Client: The target is a Rho termination factor N-terminal domain-containing protein from Pseudovibrio: MSKTMWIASLYGLKIPASVLGGEEVKELDPGEAIEVPDGYGTHLIEDGLAYEAEEPETEPVSGGGSDDAYSAMSKDELEEVAEELGYKPPGNIKEGTLRNKVRKLVSEKFAKLEAKAKEIGIEAQDDWTIEEYEAAIQEASK

The starting design is a 79-residue minibinder: SGSSAADDAAVEAIKAAIAKKVGLKSVKELLAIGDKYGLNVKEMAKSYNKYSKEKEYRYAARRYLKKMIPKLRELVARQ

Here is the predicted structure of the unmutated complex.
Amino acid sequence: MSKTMWIASLYGLKIPASVLGGEEVKELDPGEAIEVPDGYGTHLIEDGLAYEAEEPETEPVSGGGSDDAYSAMSKDELEEVAEELGYKPPGNIKEGTLRNKVRKLVSEKFAKLEAKAKEIGIEAQDDWTIEEYEAAIQEASK
Amino acid sequence: SGSSAADDAAVEAIKAAIAKKVGLKSVKELLAIGDKYGLNVKEMAKSYNKYSKEKEYRYAARRYLKKMIPKLRELVARQ
Repeated sequence: MSKTMWIASLYGLKIPASVLGGEEVKELDPGEAIEVPDGYGTHLIEDGLAYEAEEPETEPVSGGGSDDAYSAMSKDELEEVAEELGYKPPGNIKEGTLRNKVRKLVSEKFAKLEAKAKEIGIEAQDDWTIEEYEAAIQEASK
Repeated sequence: SGSSAADDAAVEAIKAAIAKKVGLKSVKELLAIGDKYGLNVKEMAKSYNKYSKEKEYRYAARRYLKKMIPKLRELVARQ
């Protein structure tokens, strides 16, 4: 392998052994980075199945990180979520700062929607998204 | 790493729902698409199940599927 790149996926990767020159398929968690041949990685990125990741400086330290859906997101994905929630991040924002801001924005949005639903007597389900809350509130407000 | 029987059933239901939404007849066909294109369908379904249980992560979980379904339909159409 003369040229390689690091990639990760929001969805988790399953890399054929033939791609890596090994004997076993490599299964990865969402957001877990792996080094692959440049052509393979570029193809996945062009298909929207992976994103370019940074090489880990050292072997990752087990523990200490948050294991949530936002941990698996690229900076671009976090920017999309932030904008959907009404926040336009600065172009130079650090990825970790943006990730924490997005976590906070989502939590605050849910808290407001739950409070509104309770106020007007809506019986929300435990698995509702922001969109489902908004639709139910809109319907009840007719 | 342990899972309950309820979690296993939920994960299987999620895989079946994804297969149906993308026009496949079975989870087996969905897994084959994942193998061909480098997607860990088992881990996708497990992660969705896990994140869907937490109120603050449901937005990300639902957004996750909302983006993935059209992409998977595109891959299926290449067959």

Where do they meet?

Consultant: The binder's fourth helix runs past target Tyr70 and an acidic patch formed by Glu77, Glu80 and Glu84, while a binder loop pairs with the target backbone at Gly12 and Lys14. All structures here, and all verdicts on whether binding rises, falls or holds, are computed rather than measured. Each variant is compared with the reference, the best design so far.

Client: What does leucine 39 to methionine do? That loop residue rests against target Leu49.

Consultant: Predicted binding is improved, and this becomes the reference. Met39 keeps that contact and also reaches target Tyr11, probably because its longer, flexible side chain can settle against the ring.

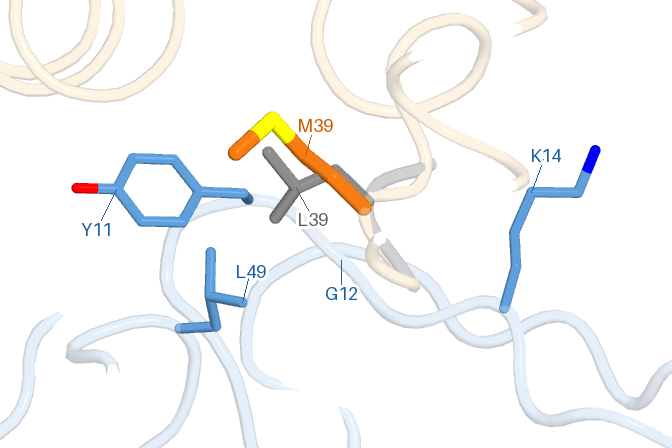
Leucine 39 to methionine near target Tyr11 and Leu49, with the old side chain gray, the new one orange and target residues blue. Throughout, dashed lines are the polar contacts of just the one model drawn; the text counts only contacts that most of the models share.

Client: And lysine 67 to tyrosine with arginine 78 to histidine? Lys67 touches target Leu10 and forms salt bridges with Glu77 and Glu80; Arg78 pairs with target Asp47.

Consultant: Predicted binding is greatly reduced, and no reliable bound structure emerges. Losing two positive charges opposite acidic residues is a likely cause, though their shares cannot be separated.

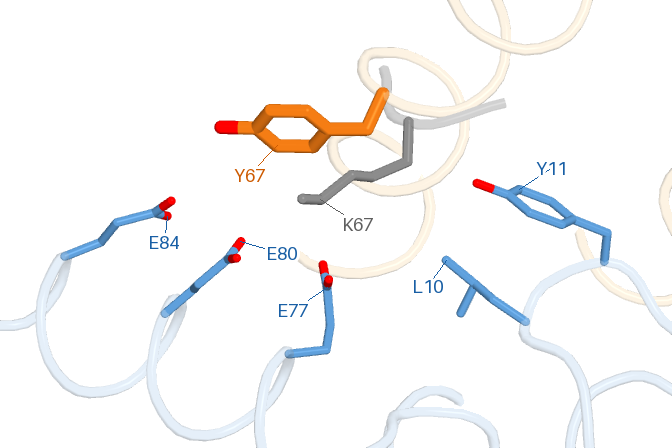
Lysine 67 to tyrosine, overlaid on the reference pose near target Glu77 and Glu80.

Client: Binder Tyr64 contacts target Leu10, Ala69 and Met73, and hydrogen-bonds to the Ala69 backbone. What about tyrosine 64 to methionine?

Consultant: That is predicted to boost binding greatly, so it is kept. Met64 retains only the Leu10 contact, while binder Tyr51 gains packing and a hydrogen bond at target Asp67. A slimmer side chain may let neighboring residues seat better.

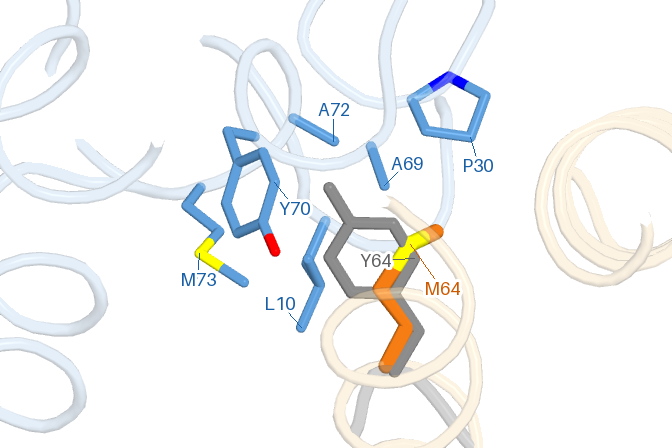
Tyrosine 64 to methionine beside target Leu10, Ala69 and Met73.

Client: How does arginine 63 to aspartate fare? The arginine bridges to target Glu77, Glu80 and Glu84 and leans on Val81.

Consultant: Predicted binding is sharply reduced, leaving the binder without a dependable placement. Aspartate presumably replaces three attractions with repulsion from the acidic patch.

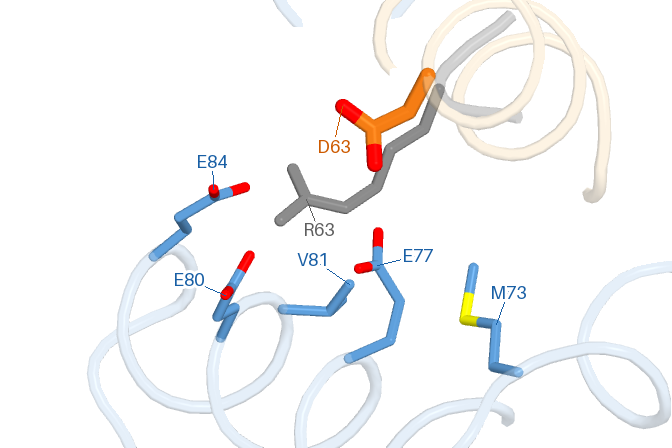
Arginine 63 to aspartate, overlaid on the reference pose near target Glu77, Glu80 and Glu84.

Client: What of lysine 55 to arginine plus glutamate 56 to valine? Lys55 lies against target Phe110 and pairs with Glu114; the Glu56 backbone hydrogen-bonds to target Tyr70.

Consultant: Together they are predicted to diminish binding greatly, and the new contacts are uncertain. Arginine's broader tip may fit poorly, or valine, branched near the backbone, may unsettle the helix.

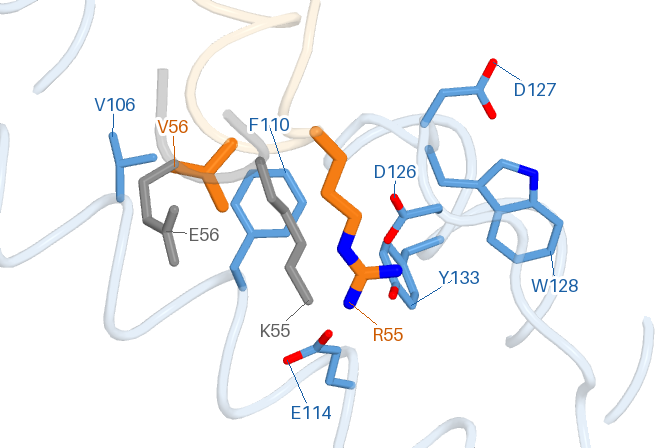
Lysine 55 to arginine and glutamate 56 to valine, overlaid on the reference pose near target Phe110 and Glu114.

Client: Binder Arg62 touches target Thr129 and forms a salt bridge with Glu132. What happens with arginine 62 to lysine?

Consultant: Predicted binding is essentially unchanged, so arginine stays. Lys62 keeps the Thr129 contact without the salt bridge, suggesting that this charge pair contributes little.

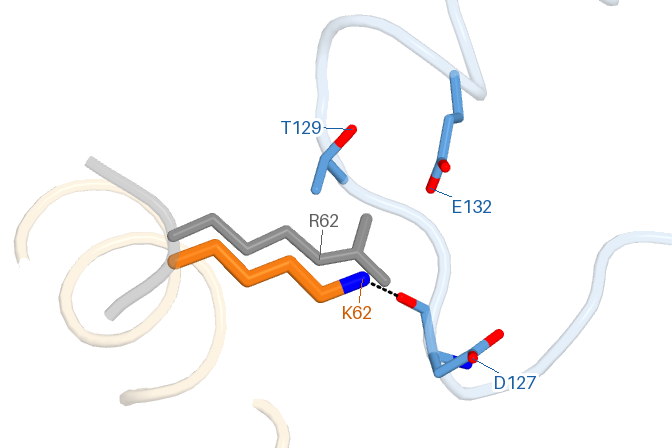
Arginine 62 to lysine beside target Thr129 and Glu132.

Client: And glycine 38 to tyrosine with tyrosine 51 to asparagine? Gly38 bonds backbone to backbone with target Lys14. Tyr51 lies along target Asp67 to Ala69, hydrogen-bonding to the backbone from Ser66 to Asp68.

Consultant: Predicted binding is much reduced, with no trustworthy arrangement of the complex. The loop may need glycine's flexibility, position 51 may need a large ring, or both.

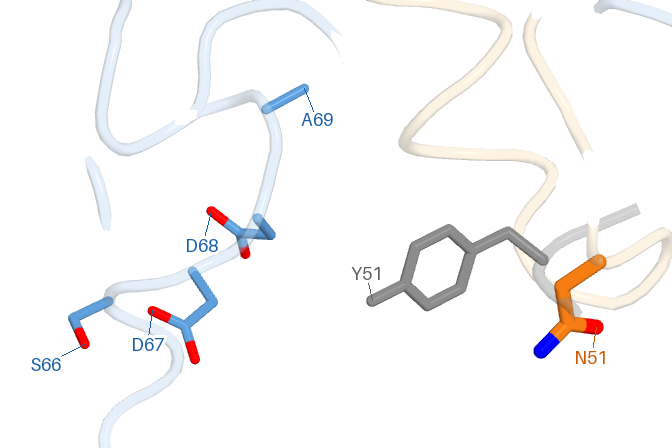
Tyrosine 51 to asparagine beside target Ser66 to Ala69.

Client: How about aspartate 35 to leucine with arginine 63 to lysine? Asp35 forms a salt bridge with target Lys14, and Arg63 engages the acidic patch.

Consultant: This pair is predicted to diminish binding severely, and the binder's position is unresolved. Leucine cannot form the salt bridge, and lysine may span the glutamates less well than arginine; either could be responsible.

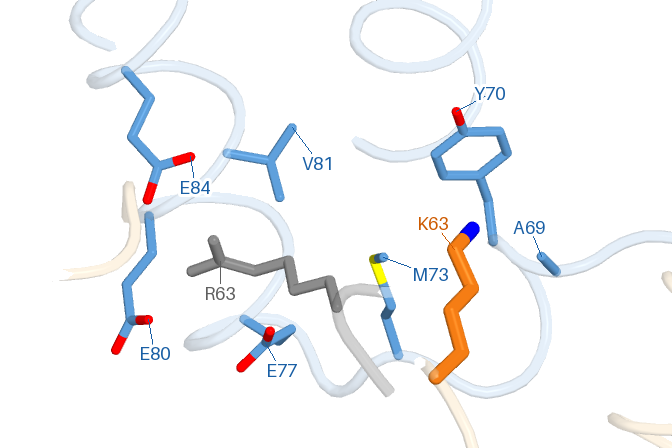
Arginine 63 to lysine, overlaid on the reference pose near target Glu77, Glu80 and Glu84.

Client: Binder Met39 touches target Tyr11, and binder Tyr57 covers target Asp68, Ala69 and Tyr70. What of methionine 39 to isoleucine with tyrosine 57 to tryptophan?

Consultant: Predicted binding is greatly reduced. Without a reliable structure, I can only suggest that isoleucine's branching or tryptophan's bulk is hard to accommodate.

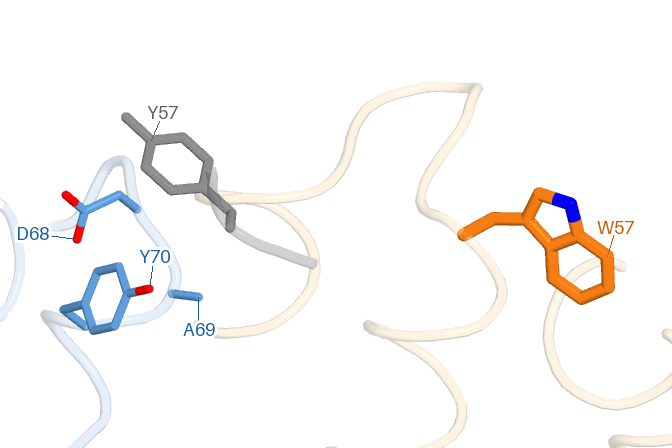
Tyrosine 57 to tryptophan, overlaid on the reference pose near target Asp68 to Tyr70.

Client: And tyrosine 51 to lysine with lysine 67 to tyrosine? Tyr51 follows target Ser66 to Ala69, while Lys67 meets target Leu10, Tyr11, Glu77 and Glu80.

Consultant: Binding is predicted to fall steeply, and no convincing complex results. The lost ring at 51 and lost charge at 67 are both plausible causes. Both Tyr67 variants fare poorly, but each carries a second substitution.

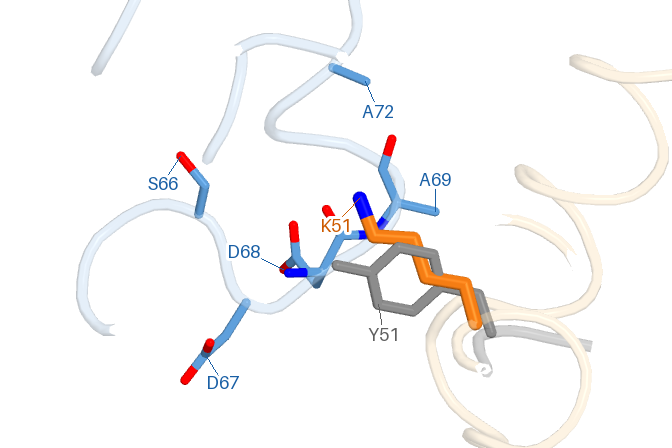
Tyrosine 51 to lysine, overlaid on the reference pose near target Ser66 to Ala69.

Client: What about glutamate 43 to alanine with tyrosine 57 to histidine? Glu43 sits near the like charges of target Glu27 and Asp29; Tyr57 spans target Asp68 to Tyr70.

Consultant: Predicted binding is about the same, so neither is adopted. Ala43 only grazes target Leu28 to Pro30, and His57 keeps target Asp68 and Tyr70 but loses Ala69. Relief of repulsion may be offset by lost bonds from binder Asn40 and Lys42 to target Glu27.

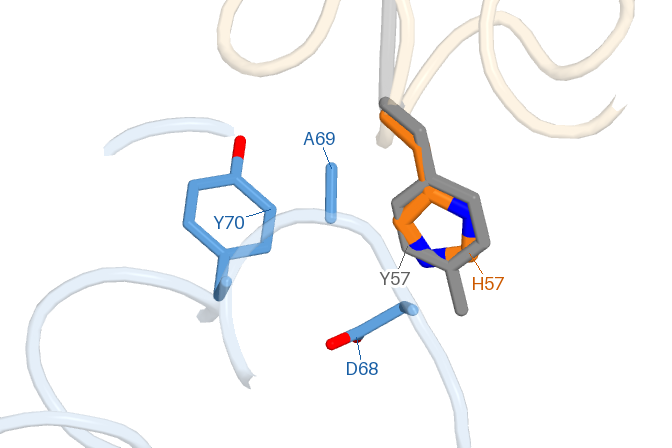
Tyrosine 57 to histidine beside target Asp68, Ala69 and Tyr70.

Client: How does tyrosine 51 to tryptophan fare with glutamate 56 to asparagine? Tyr51 lines target Ser66 to Ala69, and the Glu56 backbone bonds to target Tyr70.

Consultant: Predicted binding is improved, and both enter the reference. Trp51 makes fewer hydrogen bonds but extends its packing to target Pro30 and Ala72. Asn56 keeps the backbone bond and adds target Ser107. Broader ring coverage could help, as could shedding a negative charge against an acidic target.

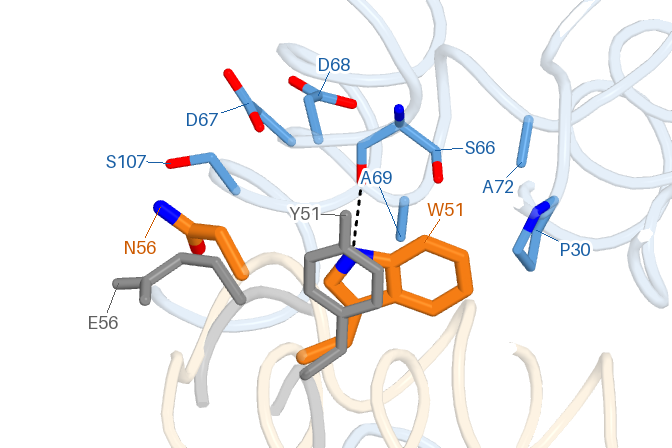
Tyrosine 51 to tryptophan and glutamate 56 to asparagine near target Pro30, Ala72 and Ser107.

Client: Binder Met64 touches target Leu10. What does methionine 64 to tyrosine do in this setting?

Consultant: It is predicted to diminish binding, so methionine stays. Tyr64 touches Leu10 and hydrogen-bonds to its backbone, but binder Asn40 loses bonds to target Gly12 and Glu27. The rigid ring may shift the interface, consistent with the earlier preference for methionine.

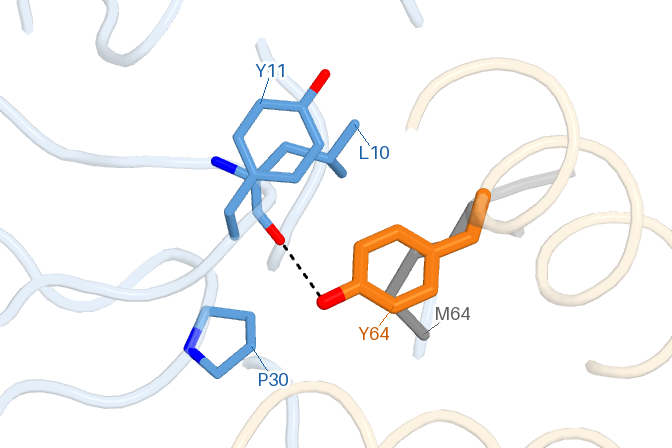
Methionine 64 to tyrosine beside target Leu10, Tyr11 and Pro30.

Client: And tyrosine 57 to glutamine, where the ring meets target Asp68, Ala69 and Tyr70?

Consultant: Predicted binding is effectively unchanged, and the reference stands. Gln57 contacts Asp68 and Tyr70 and hydrogen-bonds to the Ala69 backbone, so the ring appears replaceable by a polar side chain.

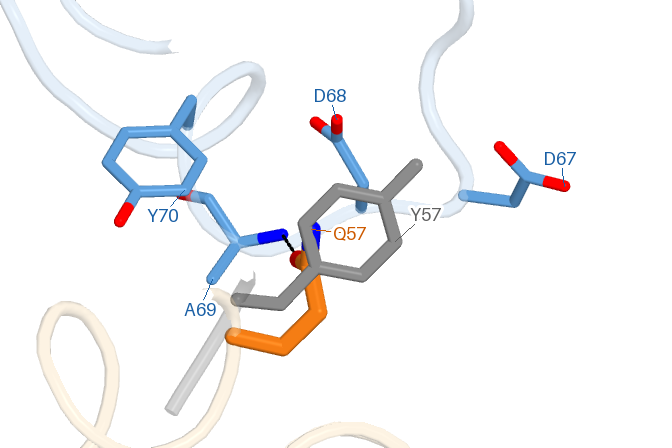
Tyrosine 57 to glutamine beside target Asp67 to Tyr70.

Client: What of tyrosine 59 to isoleucine with alanine 60 to tyrosine? Tyr59 nestles against target Val81, Val106 and Ile130 and hydrogen-bonds to Glu84 and Thr129. Ala60 touches target Tyr70.

Consultant: Predicted binding is reduced. Ile59 contacts only target Thr129, while Tyr60 reaches target Tyr70, Met73, Val81 and Val106. Moving the ring one position along seems not to replace its original fit, although neither substitution is isolated.

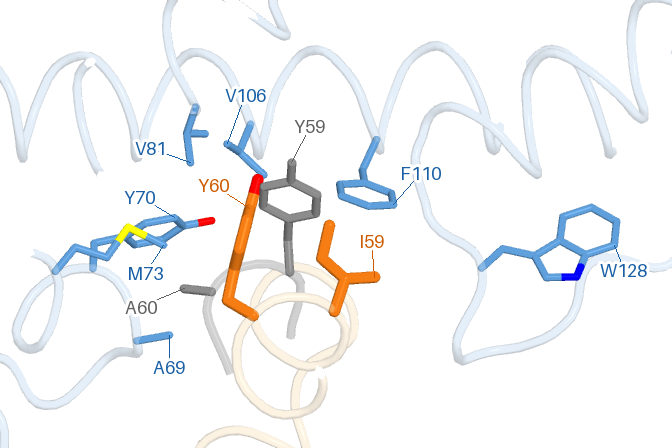
Tyrosine 59 to isoleucine and alanine 60 to tyrosine near target Tyr70, Val81 and Val106.

Client: Binder Met44 rests on target Tyr11. What about methionine 44 to phenylalanine?

Consultant: This is predicted to boost binding and is carried forward. Phe44 has the same partner, and binder Arg63 gains a salt bridge to target Glu77. An aromatic ring may fit Tyr11 more snugly, though the contacts alone don't establish that.

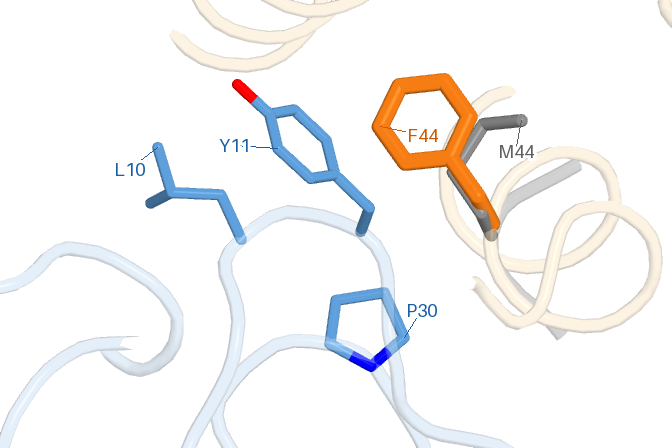
Methionine 44 to phenylalanine beside target Leu10, Tyr11 and Pro30.

Client: And glutamate 43 to alanine with tyrosine 57 to asparagine? Glu43 still faces target Glu27 and Asp29, and Tyr57 covers target Asp68 to Tyr70.

Consultant: Predicted binding is improved, making this the reference. Ala43 makes little contact, while Asn57 touches target Asp68 and Ala69 and hydrogen-bonds to the Ala69 backbone. Less repulsion and a compact polar contact may both help. The earlier Ala43 variant also differs elsewhere, so Asn57 cannot take sole credit.

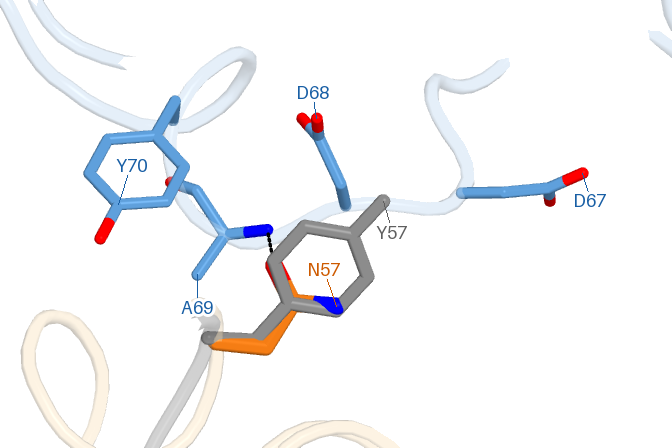
Tyrosine 57 to asparagine beside target Asp67 to Tyr70.

Client: Binder Ala43 just brushes target Leu28, Asp29 and Pro30. How does alanine 43 to leucine fare?

Consultant: Predicted binding holds about level, so alanine remains. Leu43 lies against target Glu27, Leu28 and Asp29, but extra hydrophobic bulk probably earns little on such a charged surface.

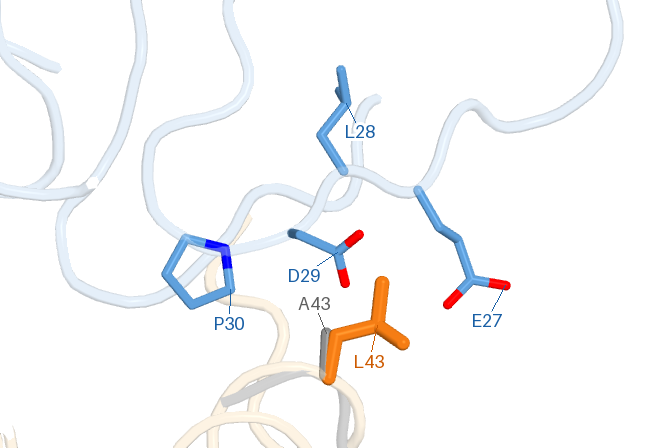
Alanine 43 to leucine beside target Glu27 to Pro30.

Client: What about arginine 78 to lysine, at the salt bridge with target Asp47?

Consultant: Predicted binding is practically unchanged, and arginine is retained. Lys78 scarcely reaches Asp47, suggesting that this bridge is dispensable, at least while the positive charge remains.

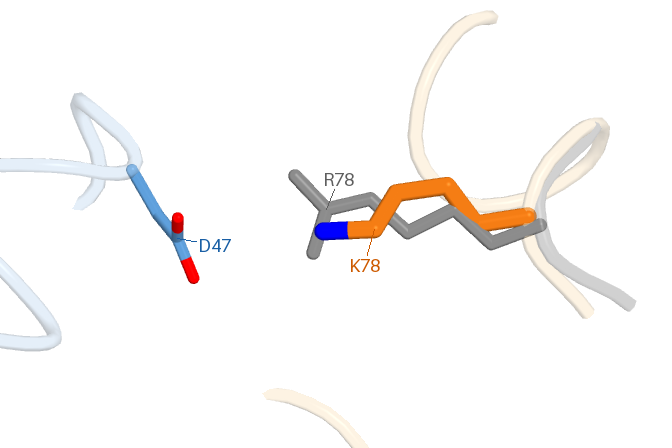
Arginine 78 to lysine beside target Asp47.

Client: Which design is best overall?

Consultant: The one carrying Met39, Ala43, Phe44, Trp51, Asn56, Asn57 and Met64. Its predicted binding is greatly improved over the start, and its interface is modelled with confidence. Its sequence is: SGSSAADDAAVEAIKAAIAKKVGLKSVKELLAIGDKYGMNVKAFAKSYNKWSKEKNNRYAARRMLKKMIPKLRELVARQ

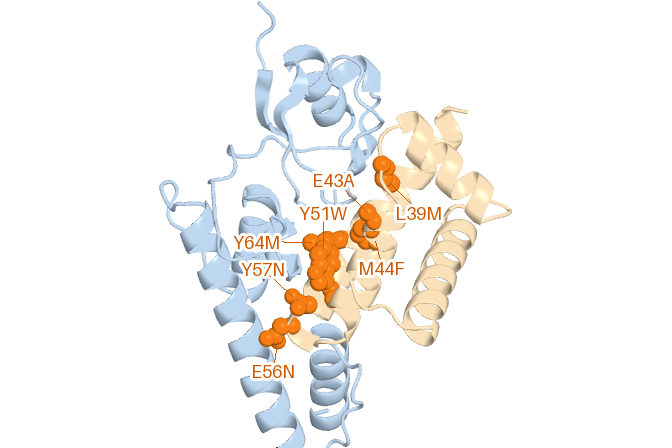
The final complex, with the target pale blue, the binder pale orange and side chains that differ from the start as orange spheres.

Client: What does this target want from a binder?

Consultant: The predictions favor positive charge facing the target's Glu77, Glu80 and Glu84, most clearly binder Arg63 and probably Lys67. Against target Tyr11 they favor methionine at 39 and phenylalanine at 44, and at 64 they prefer flexible methionine to tyrosine. Paired substitutions support tryptophan at 51, asparagine at 56 and 57, and an uncharged residue at 43. Positions 62 and 78 accept either arginine or lysine.

They argue against an acid at 63 and against moving the ring from 59 to 60. Binder Asp35, Gly38 and Lys55 are safest left alone, and tryptophan at 57 avoided, though that evidence comes only from double substitutions.